# Reading a nanobody interface with a DUF2750 protein

The starting design is a nanobody whose three binding loops sit against a loop-and-helix surface of a DUF2750 domain-containing protein from Alteromonadaceae.

Target sequence: MSQVEIIENEFCLQVAANQKLWTIQDEKGIPAPENSEKIRSMPFWSSHELAQAYISNASGYQAFQPLEIDWAVFAEKWAQGIHHDGLCVGLNWLAEQETNVDIEVAELVEKIKAAIKAKDAS

Starting nanobody: EVQLVESGGGLVQPGGSLRLSCAASGGTRSLDRWGWFRQAPGKEREFVAAILGVDGSTAYADSVKGRFTISADNSKNTAYLQMNSLKPEDTAVYYCAKSYLDDPPDWGQGTLVTVSS

Computed backbone of the complex, before any changes:
């Protein structure tokens, strides 16, 4: 299993368990820097603690605060908006890592739905 | 570039209310965010309130929580700031901003609010 697949699976399992995910914002907005392929990527975290760790450790991010989003709201509203605007989604970015995992939002939603179904079947 | 036009400023007594409006030209992106900022004489521009278009979530400066309410009407491409229980300390030029993610905001020209006896 690749490093990318491990990060994606862990993200999806945590969101399926918690029914929540987090991005970050400050008074000026929500960051979406370009990734290595020059596509803007909006970062999300599968726990409040992971989002807070990024805020605390990433240069220039100390004024940000975690923004909690219910999974249902993400799937119904945010995912459509992210897709319409041509953005990728970043998964559990770590401060000081240059290569972070990004994913297409439609693919992420399908993976989280699959994780929820698997959880419910056990 | 988006053009923003604020309106609704004026002179009001302490304890009074005002409703500011900000109409934007151009289209709306799903993740557009509206903001209200204010600048008192001799001070830097400060954050007042924001609303995220995609899900309607809001944020407020501590100094205005419970007194001010931001809202938006996406069909009219317009944001509002309802200001209640106004204090002399709220006197400022109020600016509307519209931003997309971490891009630099588009700014309106401002509308003056004066709270005085």
């Amino acid at each position: 299993m690749s490093q990318v697949e491990i990060i994606e699976n862990e993200f999806c399992l945590q969101v399926a368990a918690n029914q929540k995910l987090w991005t970050i914002q400050d008074e000026k907005g929500i960051p979406a820097p370009e990734n290595s392929e020059k596509i803007r990527s909006m970062p999300f975290w599968s726990s409040h603690e992971l989002a807070q760790a990024y805020i605390s450790n990433a240069s220039g991010y100390q004024a940000f605060q975690p923004l909690e989003i219910d999974w249902a709201v993400f799937a119904e509203k945010w995912a459509q908006g992210i897709h319409h605007d041509g953005l990728c989604v970043g998964l559990n970015w770590l401060a000081e890592q240059e290569t972070n995992v990004d994913i297409e939002v439609a693919e992420l939603v399908e993976k989280i739905k699959a994780a929820i179904k698997a959880k419910d079947a056990s | 570039e988006v053009q923003l036009v604020e309106s609704g400023g004026g002179l009001v007594q302490p304890g009074g209310s005002l409703r500011l409006s900000c109409a934007a030209s151009g289209g709306t992106r799903s993740l557009d965010r509206w903001g209200w900022f204010r600048q008192a004489p001799g001070k830097e521009r400060e954050f007042v309130a924001a609303i995220l278009g995609v899900d309607g979530s809001t944020a407020y400066a501590d100094s205005v929580k419970g007194r001010f309410t931001i809202s938006a009407d996406n069909s009219k491409n317009t944001a509002y700031l309802q200001m209640n229980s106004l204090k002399p300390e709220d006197t400022a030029v109020y600016y509307c901003a519209k931003s997309y993610l971490d891009d630099p905001p588009d700014w309106g020209q401002g509308t003056l609010v004066t709270v005085s006896s």

All structures and binding outcomes here are computational estimates, with no measurement behind them. Residues are numbered sequentially along each chain, not by an antibody scheme.

In CDR1, L31 rests on a hydrophobic patch formed by target M42, W78 and I82, while R33 reaches the target backbone at D26 and E27. CDR2 gathers L52, V54 and D55 around target W78. In CDR3, Y100 hydrogen-bonds to target D85, L101 lies against target A32, R40 and L87, and D102 and D103 form salt bridges with that same arginine. This design is the current lead until a variant betters it.

## R33D + L101F

This pair is predicted to diminish binding sharply. Aspartate cannot donate R33's hydrogen bonds and brings negative charge toward target D26 and E27, while phenylalanine enlarges the side chain beside target A32. No reliable pose emerges, so repulsion and crowding are only possibilities.

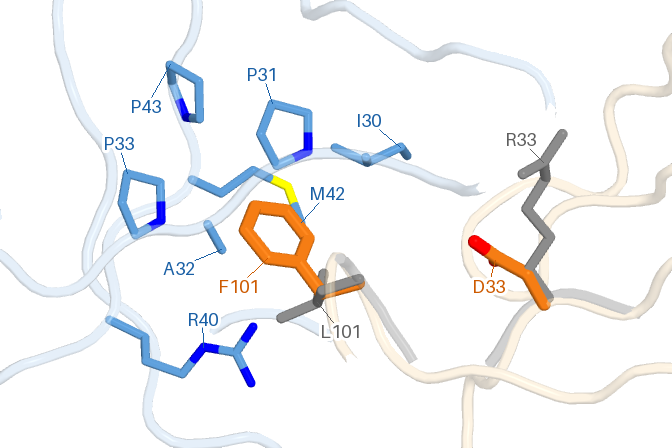
L101F and R33D overlaid on the earlier pose near target A32, R40 and M42, with old side chains gray, new ones orange and target residues blue. Throughout, dashed lines are the polar contacts of just the one model drawn; the text counts only contacts that most of the models share.

## L31Y + D55M + S99D

The modelled interface deteriorates severely. Tyrosine brings a hydroxyl toward the hydrophobic patch, methionine gives up the carboxylate that bonds to target W78, and aspartate replaces a serine grazing target K28. The variant cannot be placed with confidence, and the blame cannot be divided.

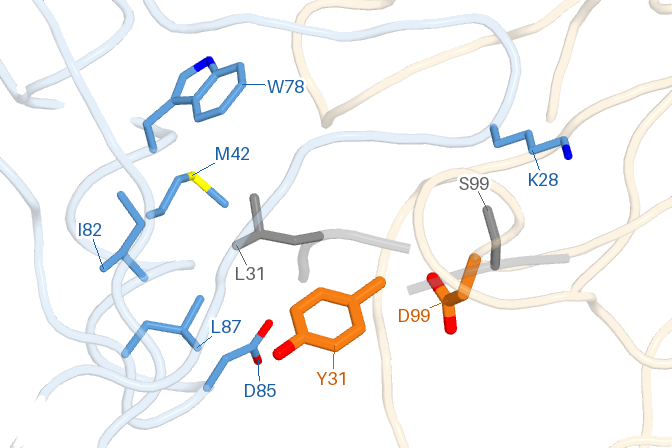
L31Y and S99D superimposed on the earlier pose, with target K28, M42, W78 and I82.

## R33M + D102E

A large loss of affinity is expected. Methionine lacks arginine's hydrogen-bond donors. Glutamate keeps the charge that pairs with target R40, but lengthens a residue whose backbone bonds to target I30. Where either new side chain settles is uncertain.

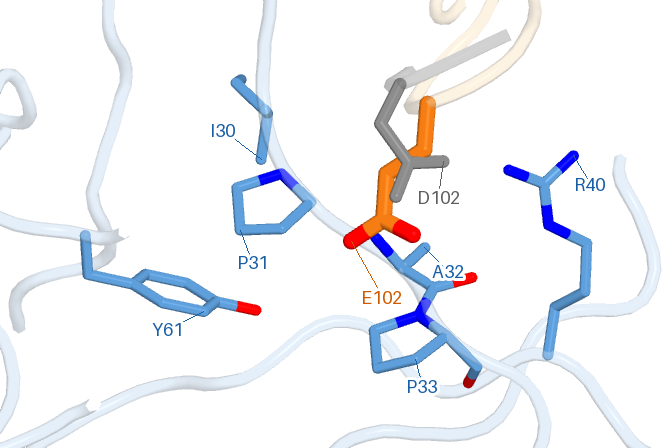
D102E laid onto the earlier pose beside target I30, P31 and R40.

## L52G + D103A

Predicted binding falls steeply. Glycine removes the side chain lying against target I30 and W78, and alanine cannot form a salt bridge with target R40. Either loss could matter, though there is no dependable pose to check.

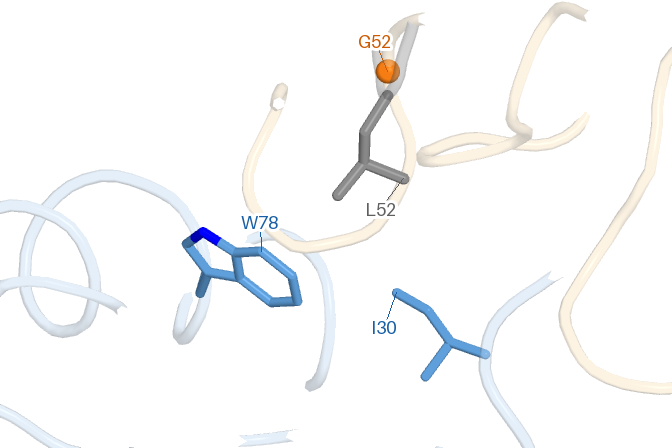
L52G overlaid on the earlier pose, with target I30 and W78.

## L101F

Alone, L101F is expected to reduce affinity. The ring keeps leucine's partners and adds target I30 and M42, but neighbouring binder D102 loses its backbone hydrogen bond to target I30 and its contact with P31. The extra bulk appears to cost more in backbone pairing than it gains in packing.

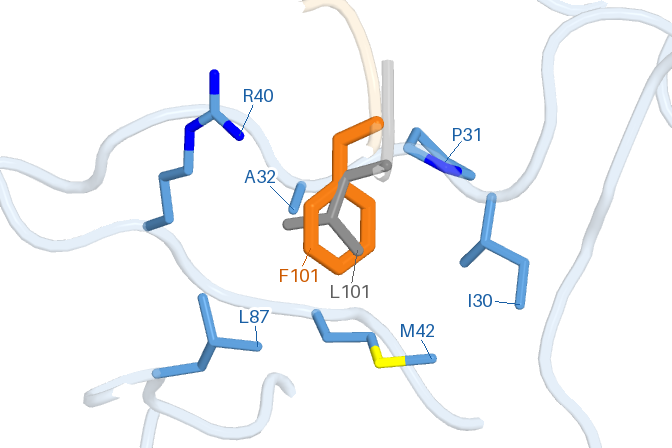
L101F among target I30, P31, A32, R40, M42 and L87.

## D55Y + D103Y

These changes are predicted to diminish binding greatly. The original aspartates accept a hydrogen bond from target W78 and pair with target R40. Bulky, neutral tyrosines may suit neither role, although their placement is unresolved.

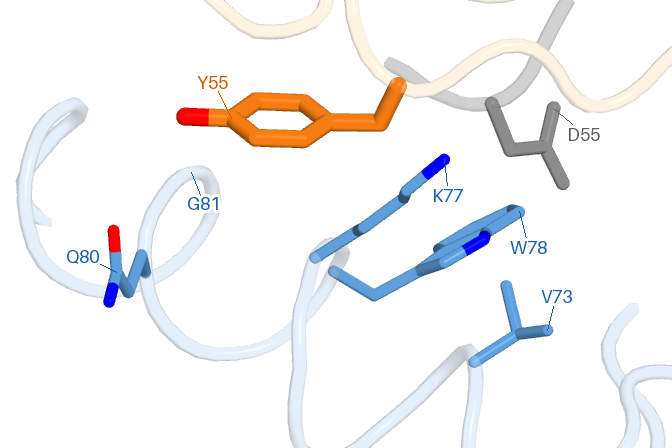
D55Y near target V73, K77 and W78.

## D55E + Y100A

Here the modelled interface deteriorates markedly, leaving no trustworthy pose. Glutamate lengthens the side chain bonded to target W78, while alanine removes the ring and hydroxyl that meet target D85. Their separate costs are unknown.

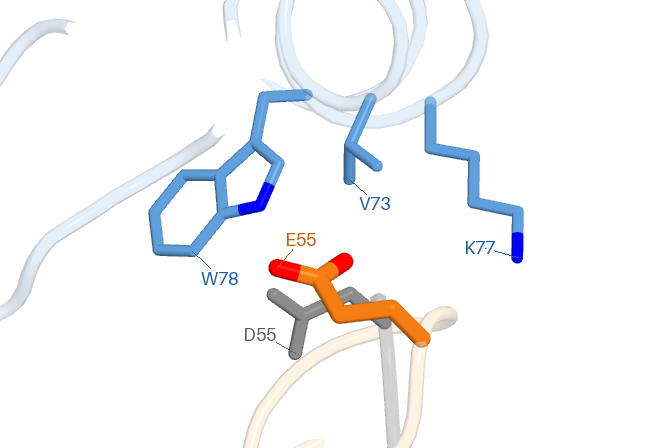
D55E placed on the earlier pose beside target V73, K77 and W78.

## R29K + V54I + L101F

This combination is expected to reduce affinity. K29 makes fuller contact with target D85 than arginine does, and I54 keeps valine's partners, target K77 and W78. F101 again broadens its packing while binder D102 loses its backbone bond to target I30, which suggests the same problem as with L101F alone.

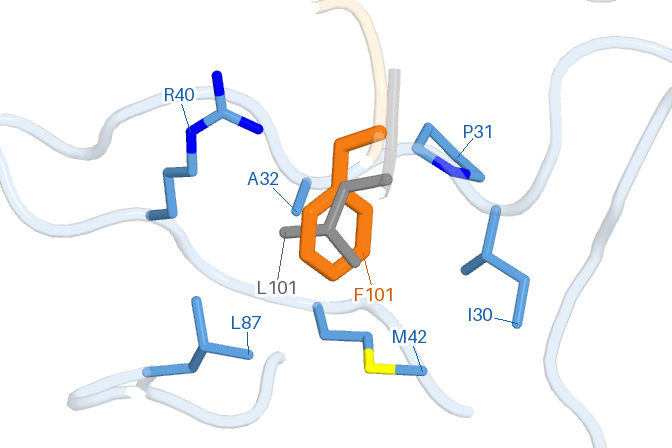
L101F with target I30, P31, R40 and M42.

## S30Y + L31K

Predicted affinity drops heavily. Tyrosine needs more room than the serine against target G81, and lysine brings charge to the patch of target M42, W78 and I82. Burying an unpaired charge is usually costly, but no credible pose confirms that explanation.

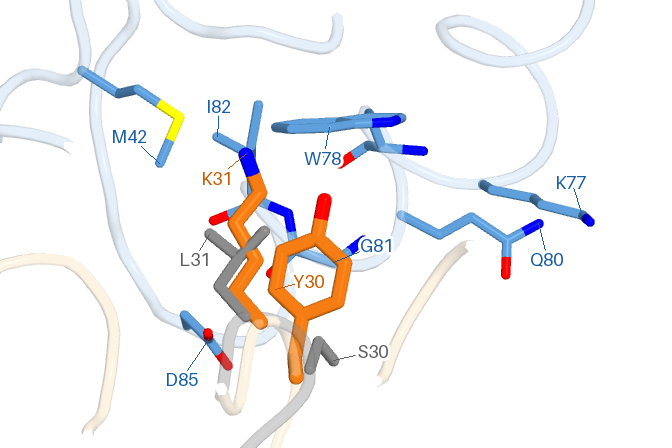
S30Y and L31K overlaid on the earlier pose near target M42, W78, G81 and I82.

## V54F + S99E + D102W

Together these are predicted to weaken binding severely. Phenylalanine adds bulk beside target K77 and W78, glutamate adds charge near target K28, and tryptophan forfeits the salt bridge to target R40. The resulting arrangement is too uncertain to interpret.

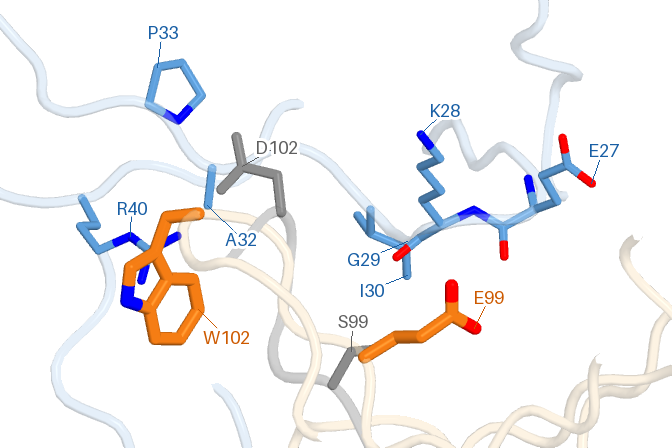
D102W and S99E superimposed on the earlier pose, with target K28, I30 and R40.

## L31Q + D102E

The modelled interface becomes much worse, with no settled pose. Glutamine, like tyrosine and lysine before it, offers a polar group to the hydrophobic patch. However, D102E, beside target P31 and R40, also appears in an earlier losing variant, so either change could be responsible.

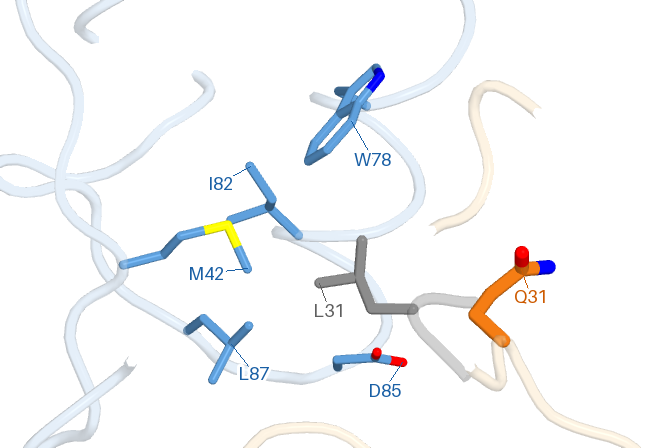
L31Q laid onto the earlier pose among target M42, W78 and I82.

## R33K

This change is predicted to boost binding greatly, and the variant becomes the current lead. Arginine bonds to the backbone of target D26 and E27, whereas lysine only brushes target Q25, D26 and E27. Binder S30 gains a hydrogen bond to target H84, while binder F47 and L52 lose contact with target E27 and I30, respectively.

These contacts do not readily explain so large a gain. Perhaps a slimmer side chain that remains positive lets the nanobody settle better beside this acidic stretch.

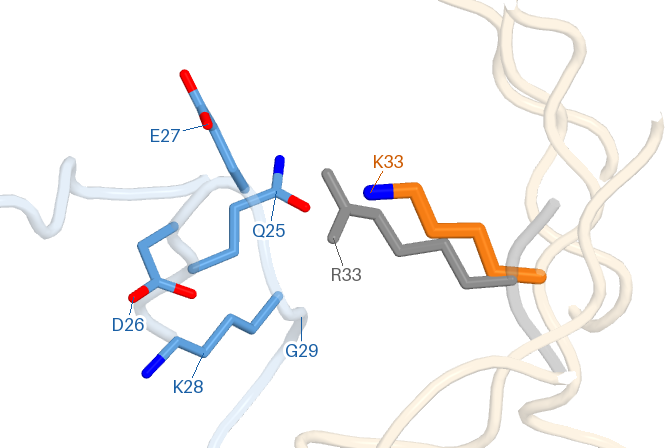
R33K beside target Q25, D26 and E27.

## S99D

Added to the current lead, S99D is expected to reduce affinity drastically. Serine only grazes target K28, so an acid might seem a natural partner, yet no convincing pose results. The carboxylate may be costly to strip of water, or repelled by target D26 and E27. Both earlier variants with an acid here also fare badly.

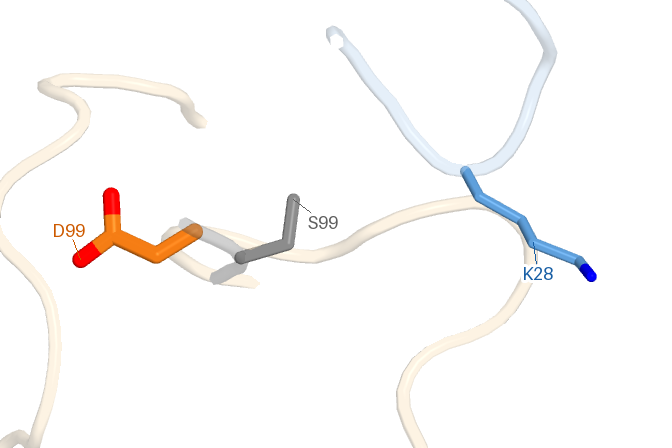
S99D overlaid on the earlier pose next to target K28.

## R29H + D102N + P104D

The modelled interface improves, and all three changes join R33K in the current lead. H29 rests against target D85, which arginine only skims. N102 gives up the salt bridge to target R40 but keeps the backbone bond to I30 and lies along the target loop from K28 to P31. D104 forms a salt bridge with target K28, where proline has no steady contact.

Elsewhere, binder K33 gains hydrogen bonds to target Q25 and the E27 backbone, and binder L52 regains target I30. A closer fit along this loop plausibly helps, though no single change can take the credit.

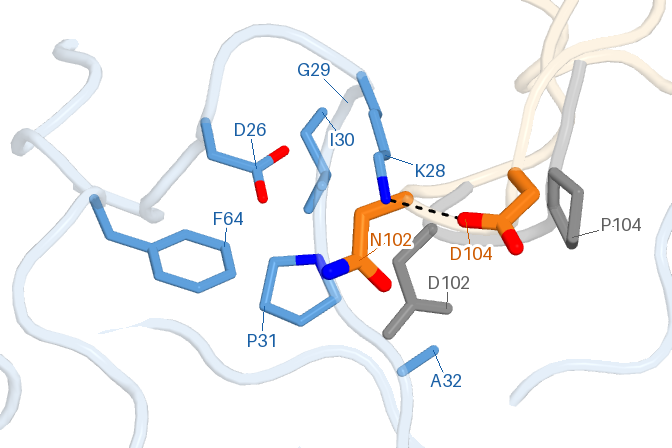
D102N and P104D with target K28, G29, I30 and P31.

## K33E + V54M + N102I

This variant is predicted to diminish binding substantially. Glutamate reverses the charge facing target Q25 and E27, methionine lengthens the side chain on target W78, and isoleucine puts a branched hydrocarbon against the target loop around G29. Charge reversal is a reasonable suspect, but the changes come together and the pose is unreliable.

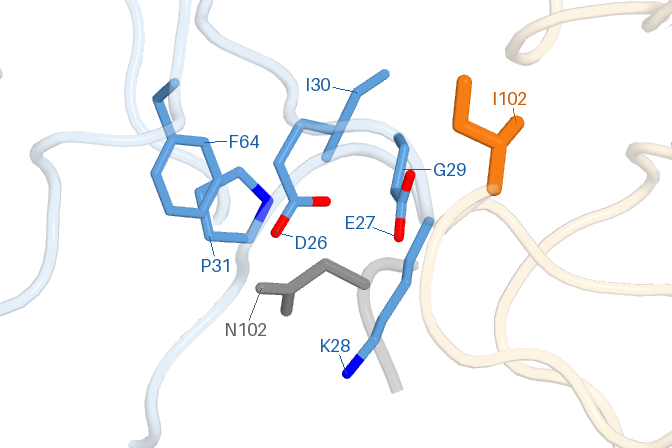
N102I placed on the earlier pose near target K28, G29, I30 and P31.

## L31F + G53V

The pair is expected to enhance affinity, and both changes are kept. F31 retains leucine's contacts with target M42, W78 and I82 and its backbone bond to D85, while also reaching target I30, G81 and L87. Binder position 53 makes no steady target contact as either glycine or valine.

Binder K33 loses its bond to target Q25, and binder L52 loses target I30. Fuller coverage of the hydrophobic patch probably outweighs these losses, although an indirect contribution from V53 cannot be excluded.

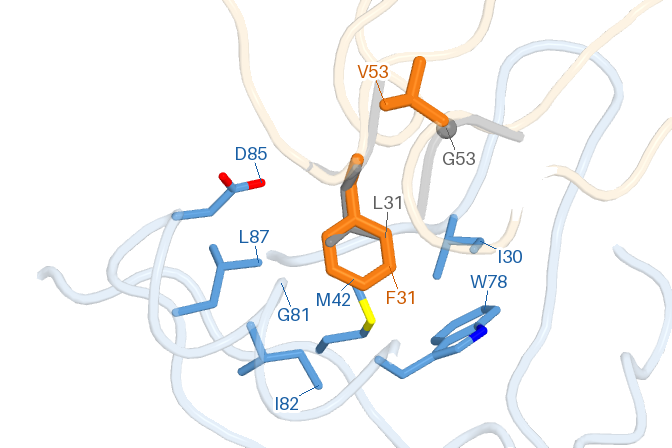
L31F and G53V with target I30, M42, W78, I82 and L87.

## R29H + L31F + R33K + G53V + D102N + P104D

The best design carries these six changes. Its interface is confidently modelled, and its predicted binding is far better than that of the starting nanobody.

Final sequence: EVQLVESGGGLVQPGGSLRLSCAASGGTHSFDKWGWFRQAPGKEREFVAAILVVDGSTAYADSVKGRFTISADNSKNTAYLQMNSLKPEDTAVYYCAKSYLNDDPDWGQGTLVTVSS

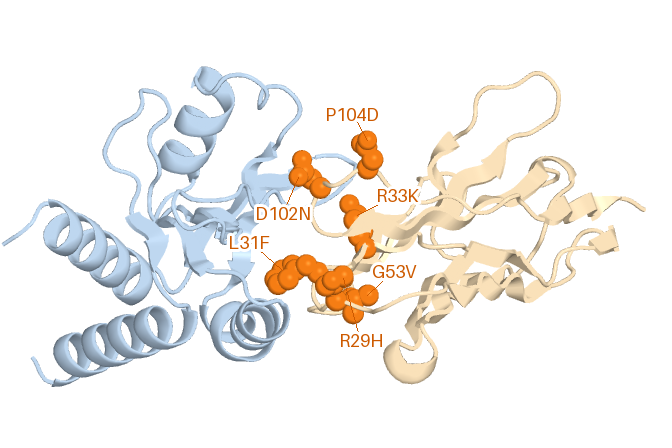
The whole final complex, with the target pale blue, the binder pale orange and side chains that differ from the start as orange spheres.

## What this target wants from a binder

On the helical side, the predictions favor a hydrophobic residue at binder position 31, with phenylalanine covering the patch around target M42, W78 and I82. The best design also keeps L52, V54 and D55 around target W78, a small S30 by target G81 and H84, and Y100 on target D85, although none of these is tested alone.

Along the target loop, they favor lysine at binder position 33 and a small, neutral serine at 99, which end up bonded to the backbone of target E27 and K28. Leucine suits 101, apparently because it lets binder residue 102 keep its backbone bond to target I30. Asparagine fits at 102, alongside acids at 103 and 104 that pair with target R40 and K28.

The clearest things to avoid are aspartate at 99 and phenylalanine at 101. With less certainty, since the evidence comes from combined changes, the predictions also disfavor polar or charged groups at 31, loss of the positive charge at 33, and replacement of the aspartates at 55 and 103.